# A nanobody against a helix-turn-helix type 11 protein

A methionine at the very start of the target chain lies within the binding site, alongside helix and loop residues that include several leucines, valines and prolines, a tyrosine and a lysine. The target is a helix-turn-helix type 11 domain-containing protein from an Erysipelotrichaceae bacterium, and the binder is a nanobody. All structures and binding effects here are computed, not measured.

Target sequence, possibly a single domain: MNLIILNRLKKGRENAVKKDELMAITNLKERAVINEIAYLRAVGVPILSNTQEGGYYLPGTKEEAEDYIRSMDSRAKKIFTSSKATKQWLKDNGYYEQQELF

Starting nanobody: QVQLVESGGGLVQAGASLRLSCAASGSLDGITILEMGWYRQAPGKQRELVAAIAPAIGRTNYADSVKGRFTISRDRAKNMVYLQMNSLKPEDTAVYYCNFILLGGGTVSESWGQGTQVTVSS

This is the structural model for those sequences.
Amino acid sequence: MNLIILNRLKKGRENAVKKDELMAITNLKERAVINEIAYLRAVGVPILSNTQEGGYYLPGTKEEAEDYIRSMDSRAKKIFTSSKATKQWLKDNGYYEQQELF
Amino acid sequence: QVQLVESGGGLVQAGASLRLSCAASGSLDGITILEMGWYRQAPGKQRELVAAIAPAIGRTNYADSVKGRFTISRDRAKNMVYLQMNSLKPEDTAVYYCNFILLGGGTVSESWGQGTQVTVSS
Repeated sequence: MNLIILNRLKKGRENAVKKDELMAITNLKERAVINEIAYLRAVGVPILSNTQEGGYYLPGTKEEAEDYIRSMDSRAKKIFTSSKATKQWLKDNGYYEQQELF
Repeated sequence: QVQLVESGGGLVQAGASLRLSCAASGSLDGITILEMGWYRQAPGKQRELVAAIAPAIGRTNYADSVKGRFTISRDRAKNMVYLQMNSLKPEDTAVYYCNFILLGGGTVSESWGQGTQVTVSS
């Protein structure tokens, strides 16, 4: 895992570290930095971000963590919703059995 | 204040097997184990990664020199990590160290064991 990135992250939204800074200190390209953040999240680091303001930080307050969770849950729901019409087309055209809606 | 204790090292003949164990002592309350690993250091050489496992996702990583011969595994219930070393070679002779990367209270830290000697004679 990338300890340079992990050790640079700080608590609180006001201390967020920009992607460009992470690129500079690691000498990694943007995609590689994004991939390292994803890996750190997967192994258990609670890295927060805001897509509009940018930057990465660790939770400084309960509210910051809860806001991030709400944002990510909303995005996941939109992703699942976007496939509904295509799933329905498959059923309507006889490719799969019609299933009970949840 | 997590302390690691290795065991299972020794002197063996080439082609033999050994199983190293690493036990964590102390409280793990409020601590996330990000990675567990085995490193080794032969005399006059730098410490090198042998194998690592990320407990949250079960992903393993091996040095090329040990792929297919060594297997890292863990026992979640006992906070133990193991290194099964098969088809041992004289080149595997080293002090083997257990390492945990920990996240607790928003702080990243590493814990290292004291090391266990593995000697493989031809």

Numbering is sequential along each chain and follows no antibody scheme. In the binder's CDR1 loop, L34 rests against target M1, V43, G44 and V45, and E35 against M1. In CDR2, A54, A56 and I57 gather around target V43, while R59 meets target Y39. In CDR3, I101, V108 and E110 together cover target M1, L3 and L6.

Each mutant is made from the best design so far, called the parent, and compared with it. All changes are in the binder.

## 1. G106R

G106 in CDR3 only grazes target K11 and L58. With arginine here, the mutant scores below the parent, so glycine stays. No reliable pose emerges, though a positive charge near target K11 is a plausible liability.

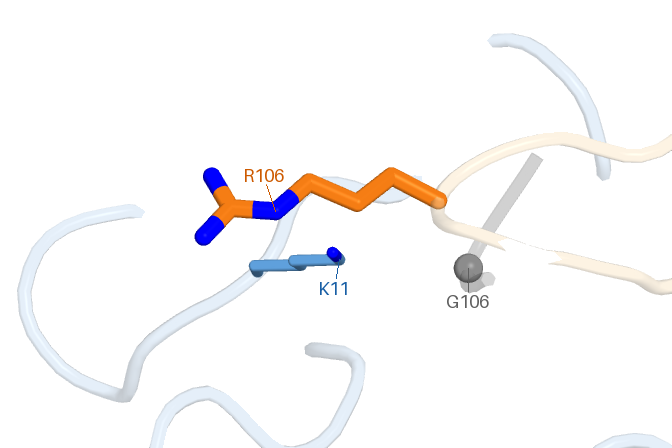
G106R laid onto the parent's pose near target K11, with the old side chain gray, the new one orange and the target blue. Dashes in these pictures mark polar contacts in a single prediction; the text counts only contacts that most of the models share.

## 2. A54Y

A54 in CDR2 sits against target V43. Tyrosine leaves the modelled interaction about the same and is not kept. The ring reaches target M1 as well as V43, while binder A56 trades target V43 for G44 and binder L103 picks up target P46. Binder L34, however, loses target V43 and G44, so gains and losses may cancel.

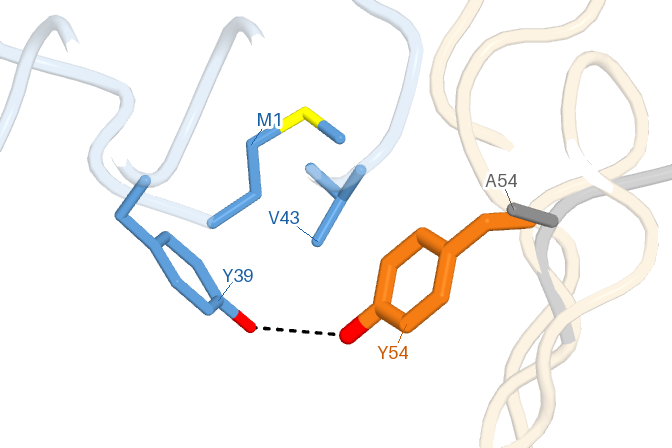
A54Y with target M1, Y39 and V43, the parent laid onto the mutant's pose.

## 3. L34Y and E35L

In CDR1, L34 touches target M1, V43, G44 and V45, and E35 touches M1. The predicted effect of changing both is strongly negative, and the parent stands. The mutant cannot be placed with confidence. Tyrosine may be too bulky, or the glutamate may be missed, but the pair does not separate these possibilities.

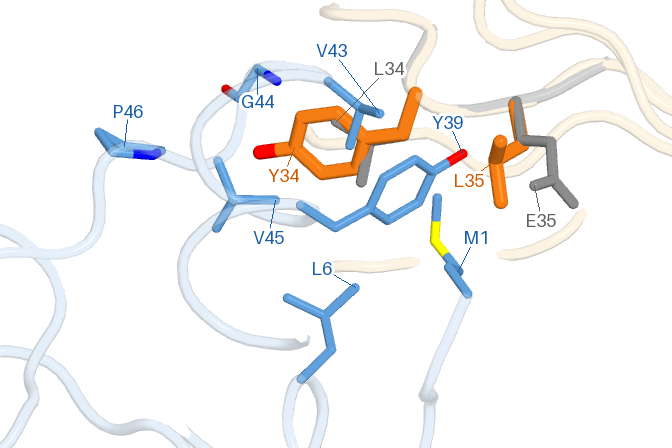
L34Y and E35L laid onto the parent's pose, with target residues including M1, Y39, V43 and V45.

## 4. V108P

V108 in CDR3 lies against L6 on a target helix. The modelled interaction gets stronger with proline, and V108P is carried forward. P108 touches the same leucine, so the contacts do not explain the gain. Its ring may stiffen the loop in a useful shape while preserving a nonpolar contact.

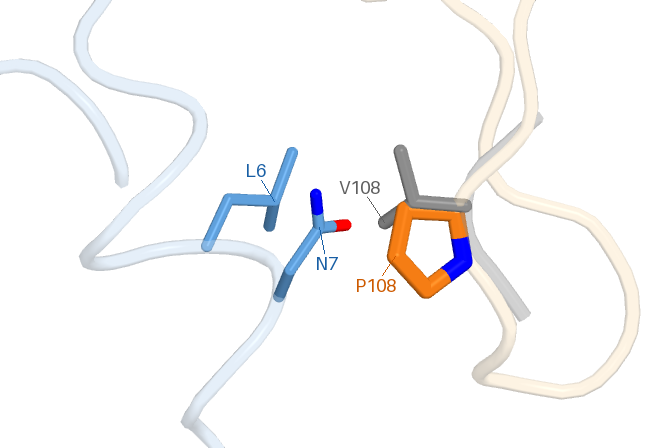
V108P beside target L6 and N7.

## 5. A56F

A56 in CDR2 rests on target V43. The phenylalanine mutant scores below the parent and is dropped. Despite its size, F56 only brushes target A42 and V43, suggesting that a rigid ring fits poorly at this helix end.

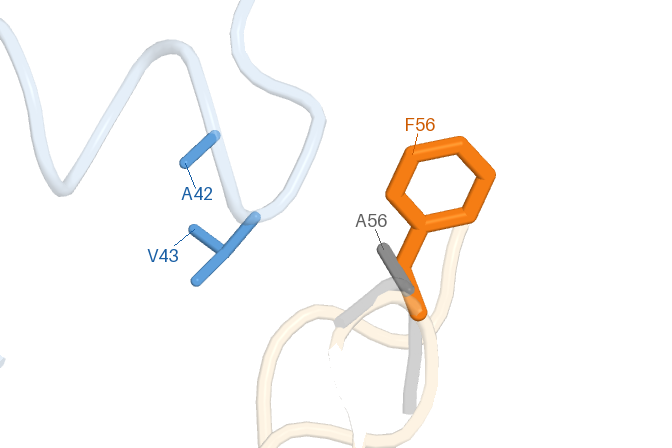
A56F beside target A42 and V43.

## 6. A56Q

The same alanine, still against target V43, becomes glutamine. The predicted effect is about neutral, and the parent keeps A56. Q56 retains the V43 contact, so there seems to be room for a flexible polar chain, though this one finds no new partner.

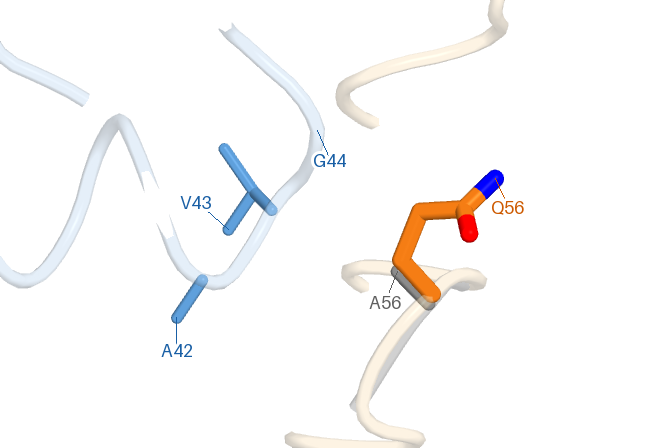
A56Q with target A42, V43 and G44.

## 7. G106L

G106 has no side chain and makes only glancing contact with target K11 and L58. Leucine has a positive predicted effect and joins P108 in the parent.

L106 settles against target K11, P46, L58 and P59. The leucine, the two prolines and the lysine's hydrocarbon stem offer a nonpolar patch, and covering it probably explains the gain. Elsewhere, binder E35 gains a hydrogen bond to target Y39, while the backbone of binder G105 loses one to target K11.

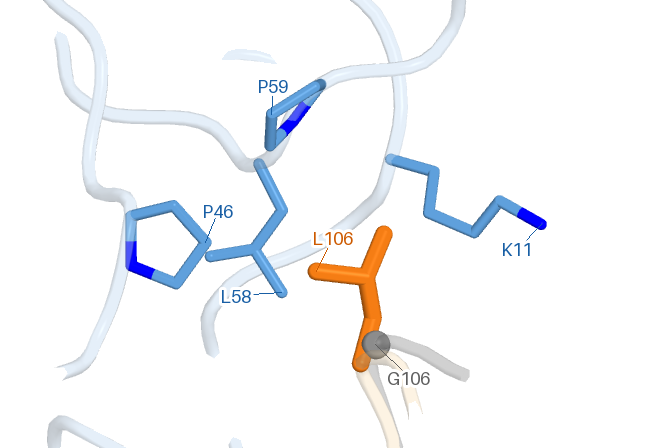
G106L among target K11, P46, L58 and P59.

## 8. L34V and P108L

Binder L34 contacts target M1 and the V43 to V45 stretch, and P108 contacts target L6. This mutant scores far below the parent, and neither change is kept. There is no trustworthy pose to inspect. Valine may fall short of leucine's reach, and losing proline may loosen CDR3; either or both could be responsible.

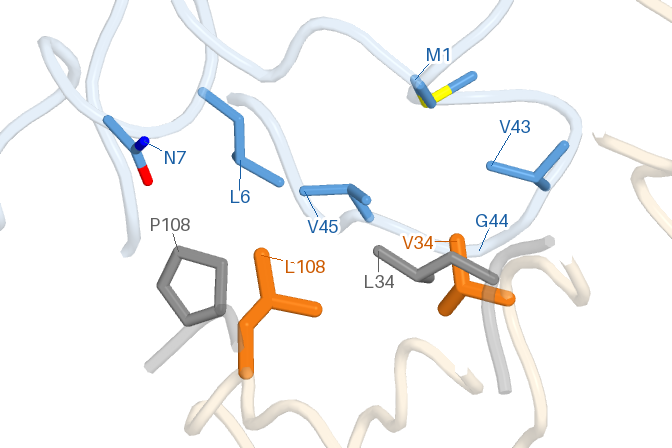
L34V and P108L with target M1, L6, N7, V43, G44 and V45.

## 9. E35I

Binder E35 now both touches target M1 and hydrogen-bonds to target Y39. With isoleucine the modelled interaction gets much weaker, so glutamate stays. I35 still meets M1, but the nanobody adopts a different pose. Isoleucine's side chain cannot accept a hydrogen bond from tyrosine, which suggests that this polar link helps orient the binder.

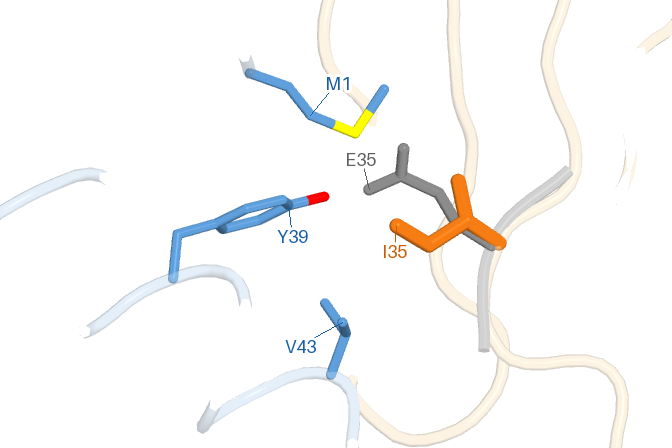
E35I with target M1, Y39 and V43, the parent laid onto the mutant's pose.

## 10. A56R and G104S

A56 touches target V43, whereas G104 in CDR3 has no consistent target partner. Together the changes score above the parent, and both are carried forward. R56 lies along target V43 and G44, while S104 still makes no steady contact. Arginine's longer reach is a plausible reason, but serine could also shape its loop, so the credit belongs to the pair.

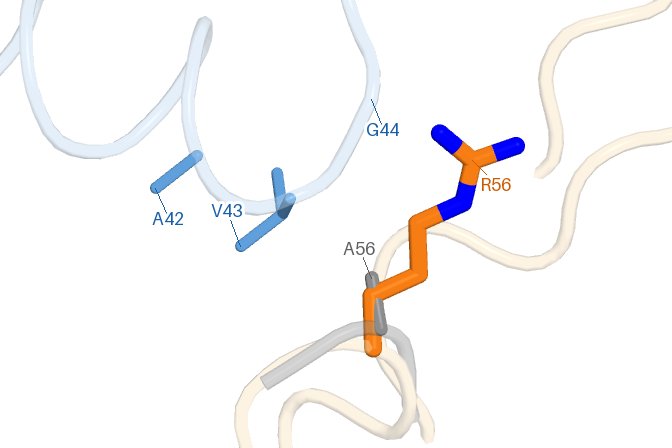
A56R with target A42, V43 and G44.

## 11. R56H and I57F

In CDR2, R56 covers target V43 and G44, and I57 covers target Y39, A42 and V43. The predicted effect is large and negative, leaving the parent in place. H56 only skims V43, F57 keeps just A42, and binder A54 shifts from target Y39 to V43. The rings seem to follow this helix end less closely, though their separate costs are unknown.

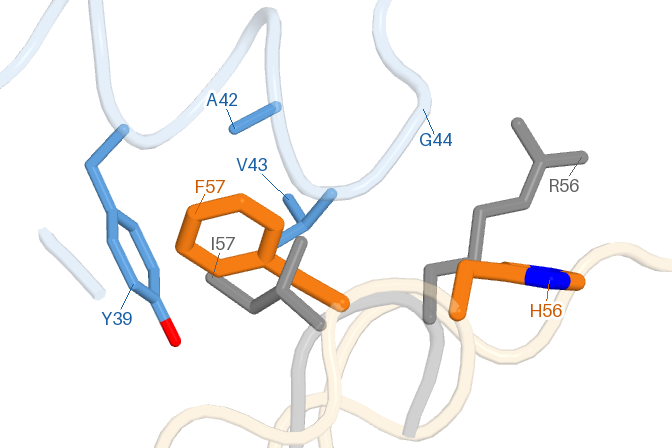
R56H and I57F with target Y39, A42, V43 and G44.

## 12. A54P and I57P

In the current parent, A54 touches target Y39, and I57 touches target Y39, A42 and V43. The double proline mutant scores far below it and is discarded.

P54 makes faint contact with Y39 and V43, and P57 has no steady partner. Binder R56 leaves target V43 and G44, and binder E35 trades its hydrogen bond to Y39 for one to the target M1 backbone. A new salt bridge from binder R59 to target E36 does not compensate. One or both prolines probably distort CDR2.

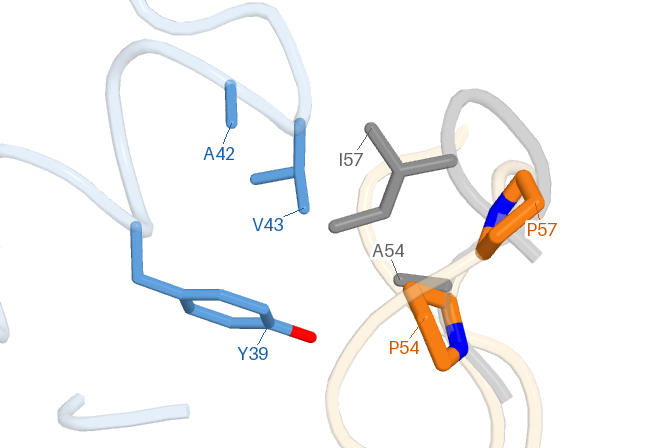
A54P and I57P with target Y39, A42 and V43.

## 13. E110M

E110 in CDR3 leans on target L3. The modelled interaction is essentially unchanged by methionine, and the parent keeps glutamate. M110 touches the same leucine, suggesting that the hydrocarbon part of either side chain is enough.

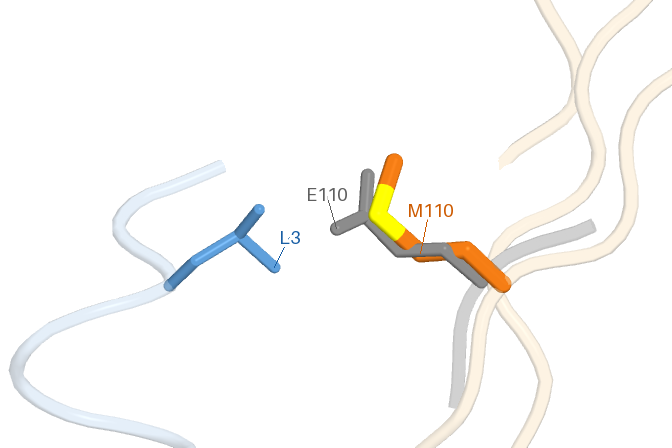
E110M beside target L3.

## 14. E35F and A54P

Binder E35 touches target M1 and hydrogen-bonds to target Y39, which binder A54 also contacts. The modelled interaction becomes far weaker, and both changes are dropped. No dependable pose is found. Losing the hydrogen-bonding carboxylate would fit the E35I result, but proline may contribute too.

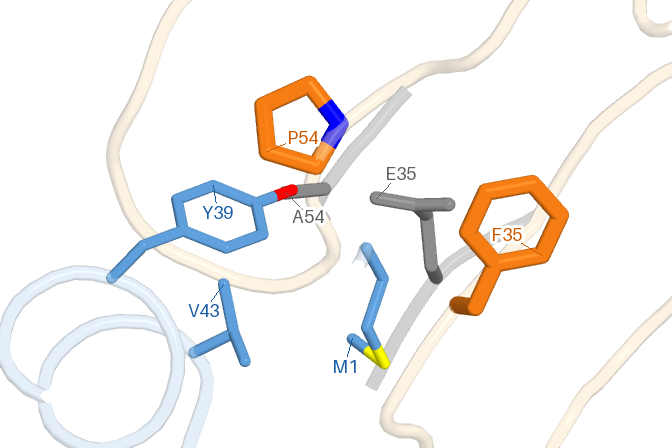
E35F and A54P laid onto the parent's pose, with target M1, Y39 and V43.

## 15. E35F and A54I

Phenylalanine again replaces the glutamate that meets target M1 and Y39, while A54, beside Y39, becomes isoleucine. The mutant scores far below the parent and is not kept. Its pose is also uncertain. Proline is evidently not required for such a loss, which casts suspicion on E35F, although neither mutant tests it alone.

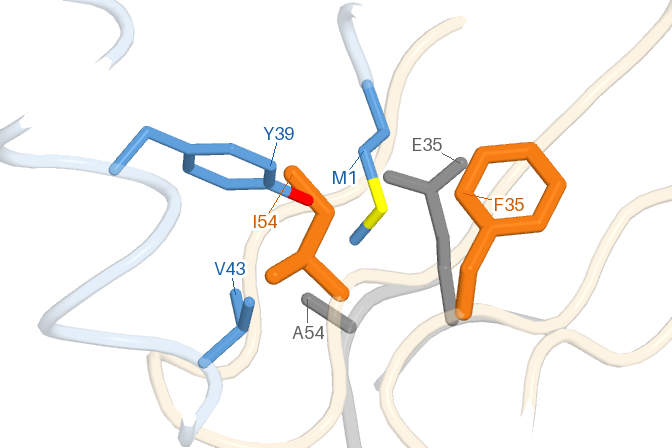
E35F and A54I laid onto the parent's pose, with target M1, Y39 and V43.

## 16. R56E

Binder R56 runs along target V43 and G44. Reversing its charge has a strongly negative predicted effect, so arginine remains. E56 keeps only a marginal contact with V43. Similarly sized glutamine is tolerated in an earlier parent, which points to the negative charge, though the contacts show no charged partner to explain it.

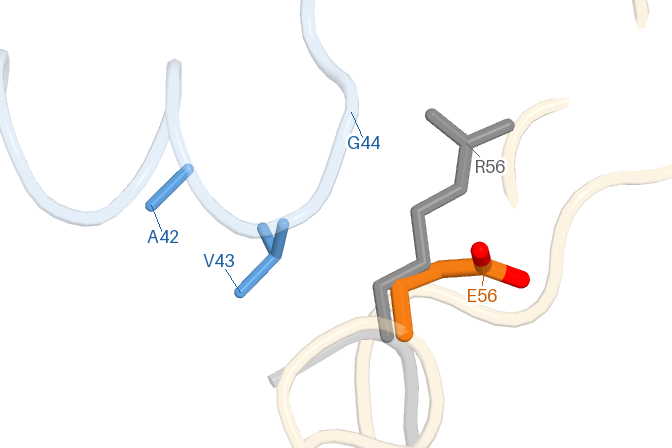
R56E with target A42, V43 and G44.

## 17. R56A and L106G

Two positions return to their starting residues: R56, which touches target V43 and G44, and L106, which touches target K11, P46, L58 and P59. The modelled interaction gets much weaker, and the parent is retained.

A56 holds only V43, and G106 scarcely reaches K11 and L58. Binder G105 regains its backbone hydrogen bond to K11, and binder A54 moves from target Y39 to V43. The lost side-chain packing apparently outweighs the recovered bond.

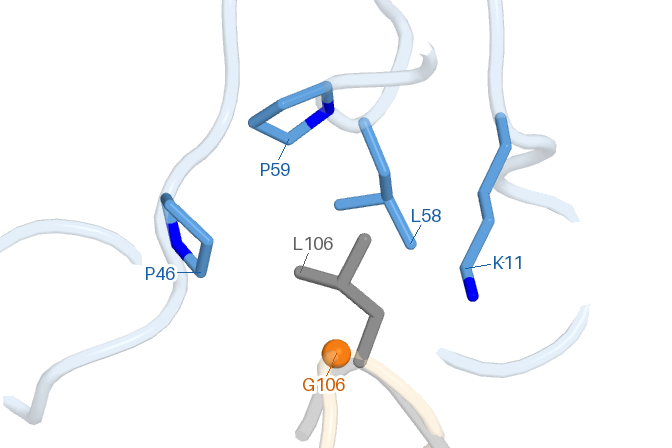
L106G among target K11, P46, L58 and P59.

## 18. L106F

Binder L106 occupies the patch formed by target K11, P46, L58 and P59. Phenylalanine scores below leucine, which stays. F106 reaches the same residues, and binder L103 adds target V45, so the contacts alone do not explain the drop. A flat ring may match the patch less well than a branched chain.

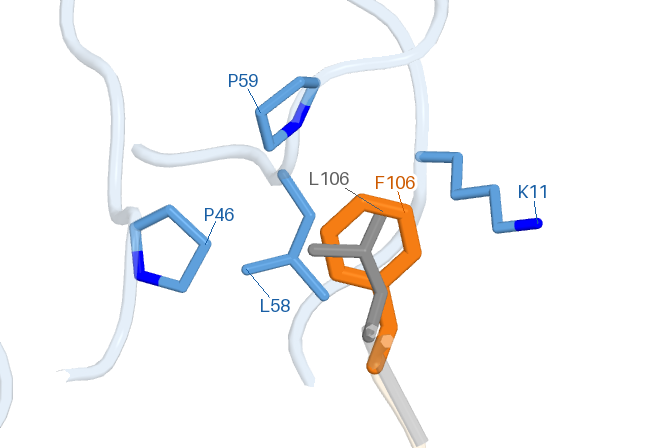
L106F among target K11, P46, L58 and P59.

## 19. E110L

Binder E110, against target L3, becomes leucine. The predicted effect is close to nil, and the change is not kept. L110 preserves the L3 contact. As with methionine, a more hydrophobic side chain seems to add little here.

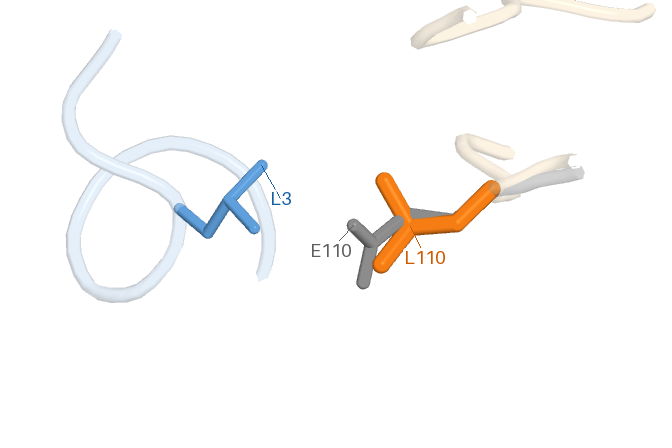
E110L beside target L3.

## The final design

The best design overall is mutant 10, carrying A56R, G104S, G106L and V108P. It scores far above the starting nanobody, and its predicted interface is moderately confident. Whether it really binds is unknown.

Final sequence: QVQLVESGGGLVQAGASLRLSCAASGSLDGITILEMGWYRQAPGKQRELVAAIAPRIGRTNYADSVKGRFTISRDRAKNMVYLQMNSLKPEDTAVYYCNFILLSGLTPSESWGQGTQVTVSS

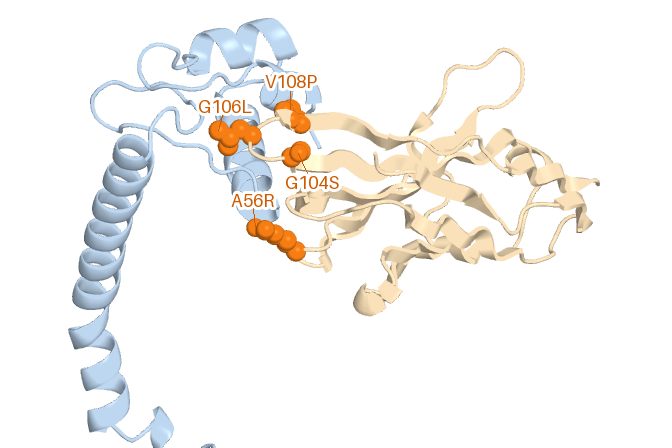
The whole final complex, with the target pale blue, the binder pale orange and the side chains that differ from the start as orange spheres.

## What this target wants from a binder

The predictions favor closely fitted nonpolar packing with a polar anchor. At binder position 106, they prefer leucine on the patch of target K11, P46, L58 and P59 over glycine, arginine or phenylalanine. At 35, they favor glutamate, which can hydrogen-bond to target Y39; every mutant with a hydrophobic replacement scores far lower. At 108, proline is preferred to valine against target L6.

Around target V43, the favored binder residues are L34, I57 and a long, flexible R56. The support for L34 and I57 comes from paired changes, and the gain with R56 is shared with S104. Position 110 accepts glutamate, methionine or leucine about equally, and tyrosine at 54 is tolerated in the starting design without benefit.

The predictions argue against a ring or a negative charge at 56, and against prolines at 54 and 57 together. They reward added hydrophobic bulk only where its shape appears to suit the target and it displaces no useful hydrogen-bonding side chain.